# Mutating a minibinder against a tyrosine phosphatase domain protein

The target was Tyrosine specific protein phosphatases domain-containing protein.

Target sequence: MTSTERSIISQISTEPDEEENTITSASVPSVAAPRVLIPPLSFALVSTGVYRSGCPMPLNFPFLTKLHLKTIIYLADQDLPSDLHTFIAQNSIQVFHFRVQQVRGDDLANTANTNGIVLTNGYGFQQTARRRSSVEKEKKEKGENDPEITRQALELLLDNRNFPILIHSNKGKHRSGVLVACMRKLLQNWAFESVRTEYHYFAGEKGKADIEFIEKFEPKLHYDERWSPCWLRPSPGDDILIKISKDVRL

Starting minibinder: SKKLKKQLLDLEEMMQLNFQTFLAVKKVPGISEEEKQKQFESFIQFQAKLIKAYEKVEKKLDK

This is the structural model for those sequences.
């Protein structure tokens, strides 16, 4: 009685008996198994070309195909689930994975002169074993909002060549909510109370630290106006948006 | 007062986005009636909150 024999038996037993189960499956509503198009958790339209949600599951993939996604902005520390990774590859979707390794970025401001490696997966922080105080470790472990990650994600949203974009996190609430809130405040010039209203609808009543971050966050954002999104509505006299001066000109 | 008028515009935009989300989901071919019902309930819930917020801001403007 070996596990190898048991494995072989389970593979063999999956075929012919299904005819008998087909009769029993008549009690299962499988009529015209409609393409079961179920949106991901917390799915919503953010603006033209931009969607938000929690982490897609395999049952959501048929729905996502209808969106014709070009880009995913993934805001989580975990690797993409393997099924989602496969779906992304099959649909030629580019992924910007922003990992937040706590506030190591703040502490690593002195060593974060190499944070430019954030580009590929949001893992811009070095895992260098610095002899640091416990306070610095606690900052790294809290998973605070990272201004550099948020800045880079906003710059992706400022380029309509990336559209359609899905912004997602694990549950589509806090990390996605912060990015969307910053987009409303900085790129669409919403009143802050309106920004809070949308944030709390998705994330719930908690999130005081997120709200404080959104309120204080005033980055410099570089963009190319040739590909700026149609919903971009900058505040006059605001110096947060910096047009990229092109060496490519005609 | 200018801030309050801006809030009204933002709230109207939120209501429109909420409606467009519902329409986008409802129009997907093959989506189940159960899922449509869930999306309708979500739409109504958020819309009701936005309407209440809108009315509060309108009252402040009438002062």

All structures and binding effects described here were predicted by computation, and none was measured.

## F46Y

F46Y scored above the starting design and became the parent. In the binder's second helix, the new tyrosine lay against target Tyr201, just as the phenylalanine had. Its hydroxyl may suit a partly exposed site, but no new contact explained the gain.

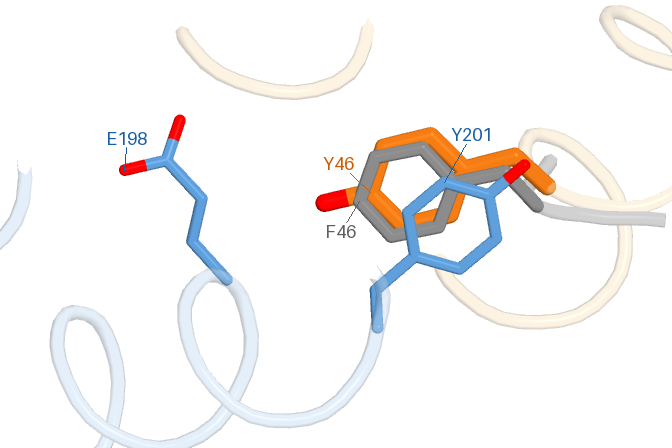
F46Y beside target Glu198 and Tyr201, with the old side chain gray, the new one orange and target residues blue. These views use one predicted model apiece and draw its polar contacts as dashes; the description keeps to bonds found in a majority of the models.

## L50M

The L50M candidate underperformed the parent in silico. Leu50, in the second helix, had only grazed target Thr197, whereas methionine packed against both Thr197 and Tyr201. Binder Ile31, however, lost its contact with target Leu37, so the local gain may have cost a better fit elsewhere.

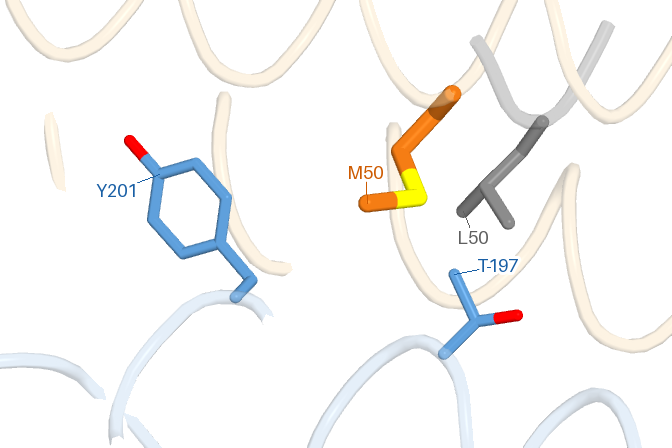
L50M with target Thr197 and Tyr201.

## K6E/V25L

This pair of first-helix mutations scored below the parent. Lys6 had hydrogen-bonded to target Asn189 and rested on Trp190 and Ala191, but glutamate made no lasting contact. Leu25 kept valine's target partners, Pro39, Phe43 and Phe63, although the pose shifted. Either the lost contacts or the extra bulk could have been responsible.

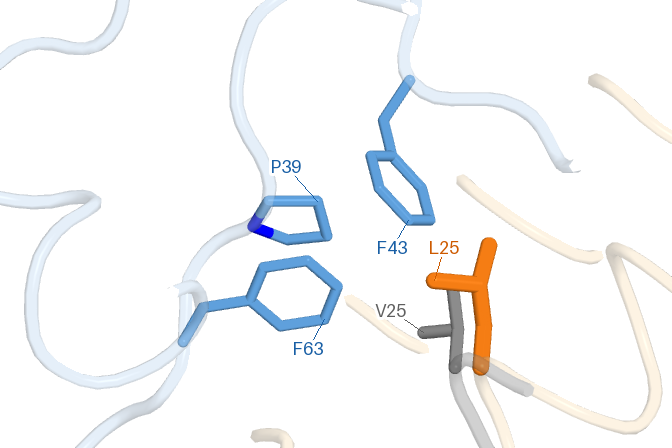
V25L among target Pro39, Phe43 and Phe63.

## E13D/M14Q

E13D/M14Q scored far below the parent, and the complex could not be modelled with confidence. In the first helix, Glu13 had formed a hydrogen bond to target Trp190 and a salt bridge to Arg233, while Met14 covered target Trp190 and Ser194. Shortening the acid and making its neighbor polar probably weakened this patch.

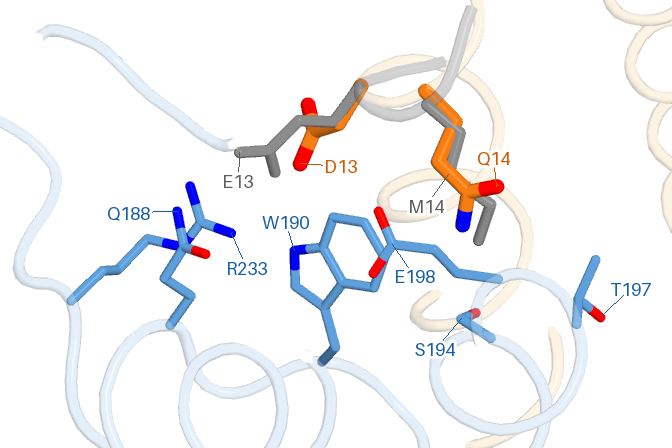
E13D/M14Q laid onto the parent's pose, near target Trp190, Ser194 and Arg233.

## K6R/A24I

With K6R/A24I, the candidate outperformed the parent in silico and replaced it. Ala24, late in the first helix, had made no stable contact, whereas isoleucine reached target Phe43 and Leu45. Arg6 kept contact with target Ala191 but gave up lysine's hydrogen bonds and sat near the like-charged target Arg233. The added hydrophobic packing seems the likelier benefit, though neither mutation was tested alone.

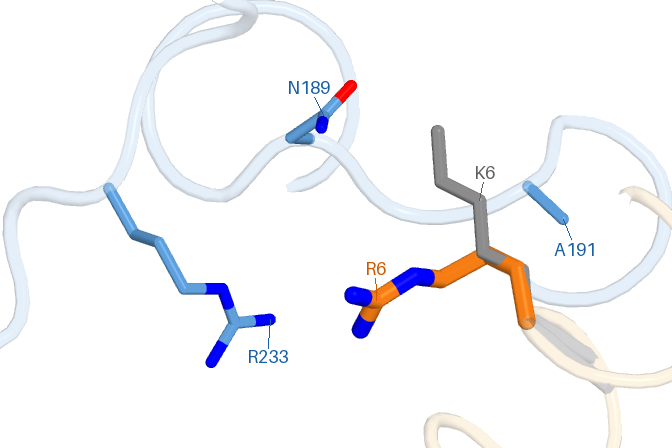
K6R near target Asn189, Ala191 and Arg233, with the old binder laid onto the new pose.

## L11Y

L11Y scored about level with the parent and was not kept. Leucine at this first-helix position had no steady partner, while tyrosine packed against target Thr197 and hydrogen-bonded to it. A bond at the interface's edge may barely repay the water it displaces.

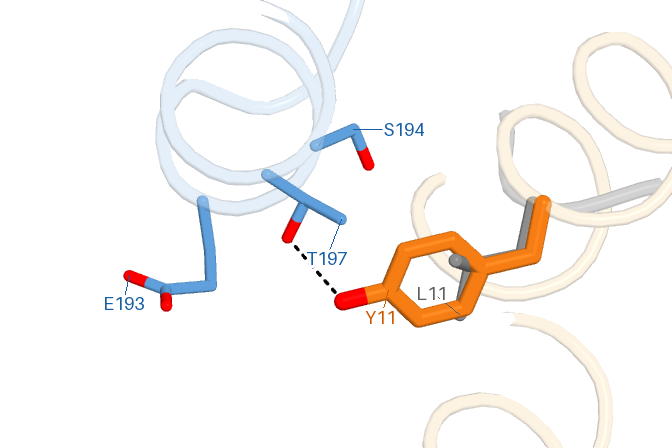
L11Y with target Glu193, Ser194 and Thr197.

## D10E/E13I/F43M/A48I

These four mutations together underperformed the parent by a wide margin in silico. Glu10 preserved aspartate's hydrogen bonds to target Ala191 and Ser194. Ile13 still touched target Trp190 but could form neither the hydrogen bond to it nor the salt bridge to Arg233. In the second helix, Met43 kept target Ile12 but lost Ile8, and Ile48 lost alanine's faint contacts. Losses on both helices plausibly added up.

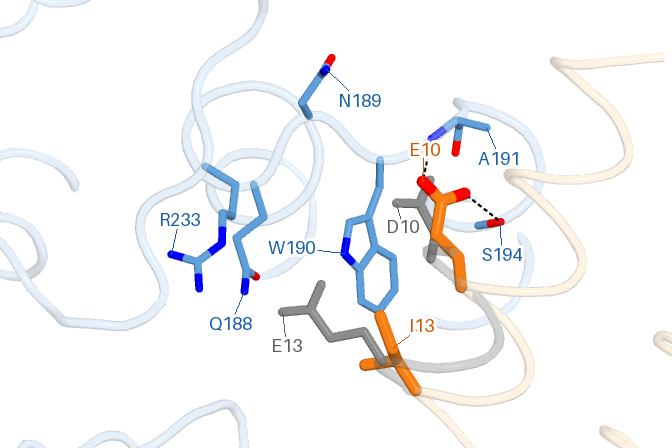
D10E and E13I near target Trp190, Ala191, Ser194 and Arg233.

## L17A/P29L

L17A/P29L came in below the parent. Leu17, midway along the first helix, had packed on target Leu45, which alanine only brushed. In the binder's loop, Leu29 remained as marginal to target Leu37 as proline had been. The hydrophobic surface lost at position 17 was the more apparent cause.

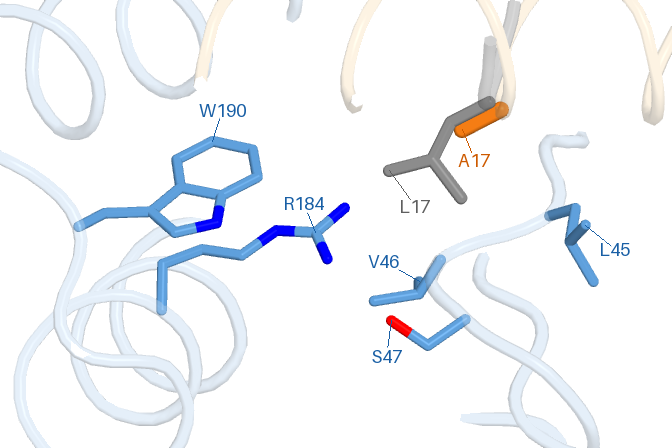
L17A with target Leu45, Val46 and Trp190.

## T21N

On its own, T21N scored far below the parent. Thr21, in the first helix, had packed on target Phe43 and Ala44 and hydrogen-bonded to the backbone of Leu45. Asparagine retained only Ala44. Binder Ile24 also lost target Phe43, and binder Val25 lost target Phe63, which a new hydrogen bond from binder Ser42 to target Tyr201 did not offset. Threonine's compact pairing of methyl and hydroxyl apparently fitted this strand edge closely.

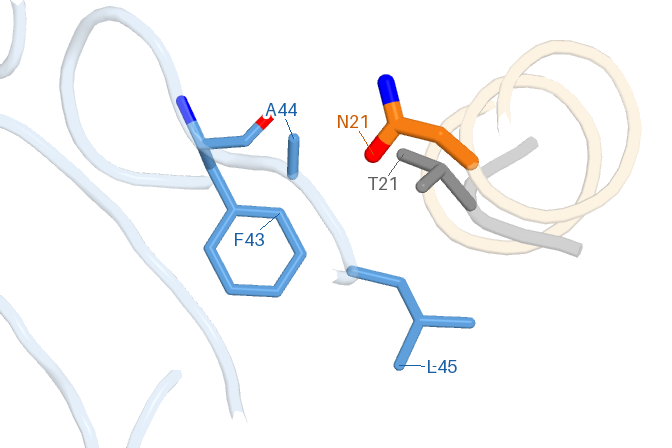
T21N against target Phe43, Ala44 and Leu45.

## D10N/V28M/P29E/S32P

This candidate scored above the parent, and all four mutations were carried forward. Asn10 kept aspartate's hydrogen bonds without its charge. In the loop, Met28 added target Lys66 to valine's contacts with Leu37 and Phe63, while Glu29 stayed peripheral. Pro32 packed on target Val36 and Ile38, where serine had found no steady partner.

Binder Gly30 also gained a backbone-to-backbone hydrogen bond with target Leu37, and binder Glu35 picked up target Ile38. Binder Arg6 no longer crowded target Arg233, though binder Val25 lost target Phe63. A better-seated loop is a reasonable explanation, but no single mutation can be credited.

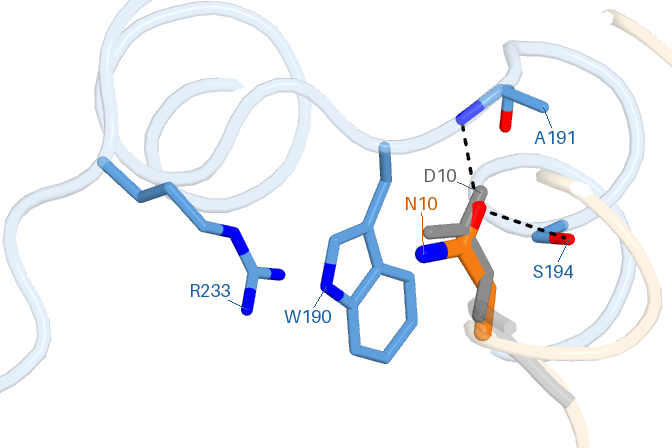
D10N with target Trp190, Ala191, Ser194 and Arg233.

## Q47L

Q47L made little difference in silico, and the parent stood. Gln47, in the second helix, had leaned on target Ile8, and leucine made no persistent contact. That interaction probably contributed little.

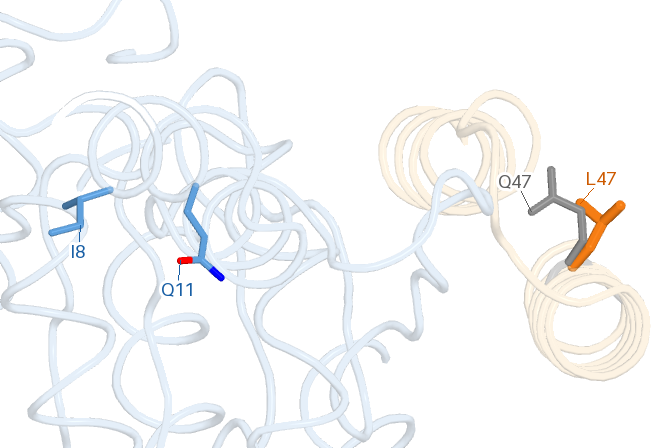
Q47L near target Ile8 and Gln11.

## K26V/M28T/E29T/I31L

The parent scored above this candidate. Val26, at the end of the first helix, gained packing on target Ile12. In the loop, however, Thr28 lost methionine's reach to target Lys66, Thr29 stayed marginal, and Leu31 merely skimmed target Leu37, on which isoleucine had packed. The pose moved, breaking binder Gly30's backbone hydrogen bond and binder Glu35's contact with target Pro39. The loop seemed to have been unseated.

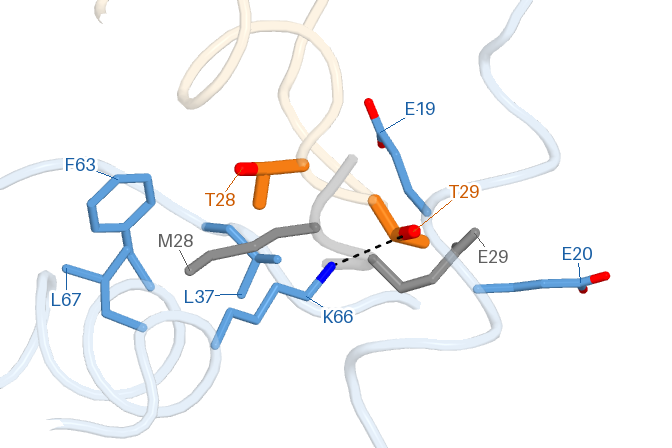
M28T and E29T near target Leu37, Phe63 and Lys66.

## R6L/F19L/F22Y/E29Y

This set scored on a par with the parent and was set aside. Leu6 and Tyr22 kept their predecessors' contacts with target Ala191 and Ile12, respectively. Leu19 stayed on the fringe, and Tyr29 found target Ile23. Binder Val25 regained target Phe63, while binder Gln7 and Leu17 lost target Glu193 and Val46. These small exchanges may have cancelled out.

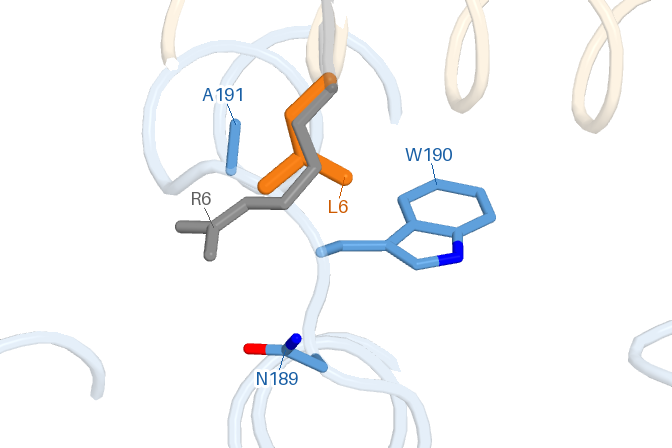
R6L beside target Asn189, Trp190 and Ala191.

## E13Y/L17R

E13Y/L17R roughly matched the parent in silico and was not adopted. Tyr13 lost the salt bridge but stayed against target Trp190 and hydrogen-bonded to target Ser47 and Gln188. Arg17 kept target Leu45, presumably through its aliphatic stem, but lost Val46. The salt bridge thus appeared replaceable, at least in this pairing.

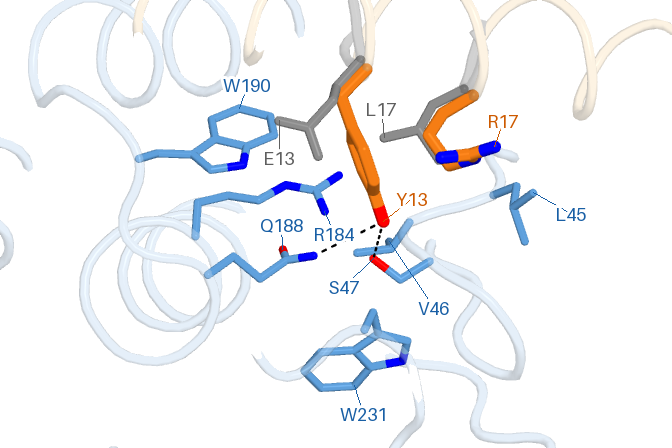
E13Y and L17R near target Leu45, Ser47, Gln188 and Trp190.

## R6V/Q7S/L11S/F40W

In silico, this combination underperformed the parent. Val6 still touched target Ala191, but Ser7 gave up glutamine's packing on target Glu193, and Ser11 lost a slight contact with target Thr197. Trp40, in the second helix, failed to keep phenylalanine's contact with target Ile12. Binder Leu17 traded target Val46 for Trp190. Several modest losses probably accumulated.

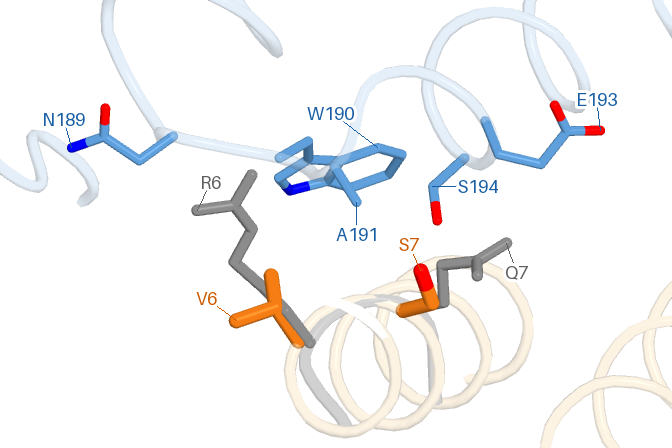
R6V and Q7S near target Ala191, Glu193 and Ser194.

## The resulting design

The best design combined F46Y, K6R/A24I and D10N/V28M/P29E/S32P. It scored far above the start, with a confidently predicted interface.

Final sequence: SKKLKRQLLNLEEMMQLNFQTFLIVKKMEGIPEEEKQKQFESFIQYQAKLIKAYEKVEKKLDK

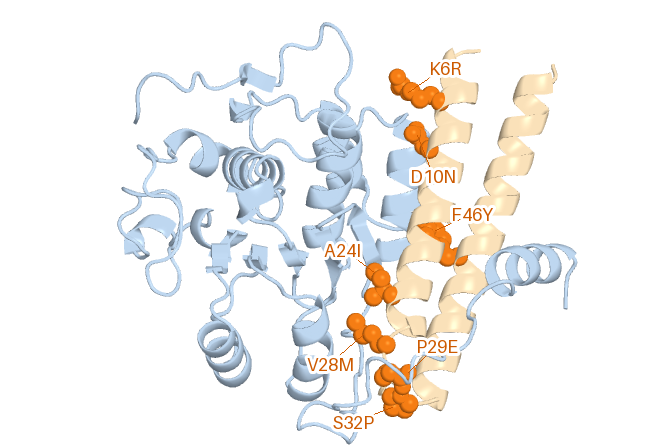
The final complex, with the target pale blue, the binder pale orange and side chains that differ from the start as orange spheres.

## What this target wants from a binder

The predictions favored a first helix anchored at two sites. At the target's Phe43–Leu45 stretch, binder Thr21 had the clearest support, flanked by hydrophobic Ile24 and Val25 and a sizable side chain at 17. Around target Trp190 and Ser194, they favored a hydrogen-bonding residue at binder position 10, one at 13 long enough to both pack and hydrogen-bond, and methionine at 14.

In the binder's loop, they favored Met28, Ile31 and Pro32 against target Val36–Ile38 and Phe63, with Gly30 pairing backbones. On the second helix, the best design set Tyr46 against target Tyr201, and Phe40 and Phe43 against target Ile12.

The predictions argued against asparagine at binder position 21 and methionine at 50. More tentatively, since these came in combinations, they disfavored glutamate at 6, aspartate or isoleucine at 13, glutamine at 14 and alanine at 17. Extra peripheral contacts, as at 11, brought no predicted benefit by themselves.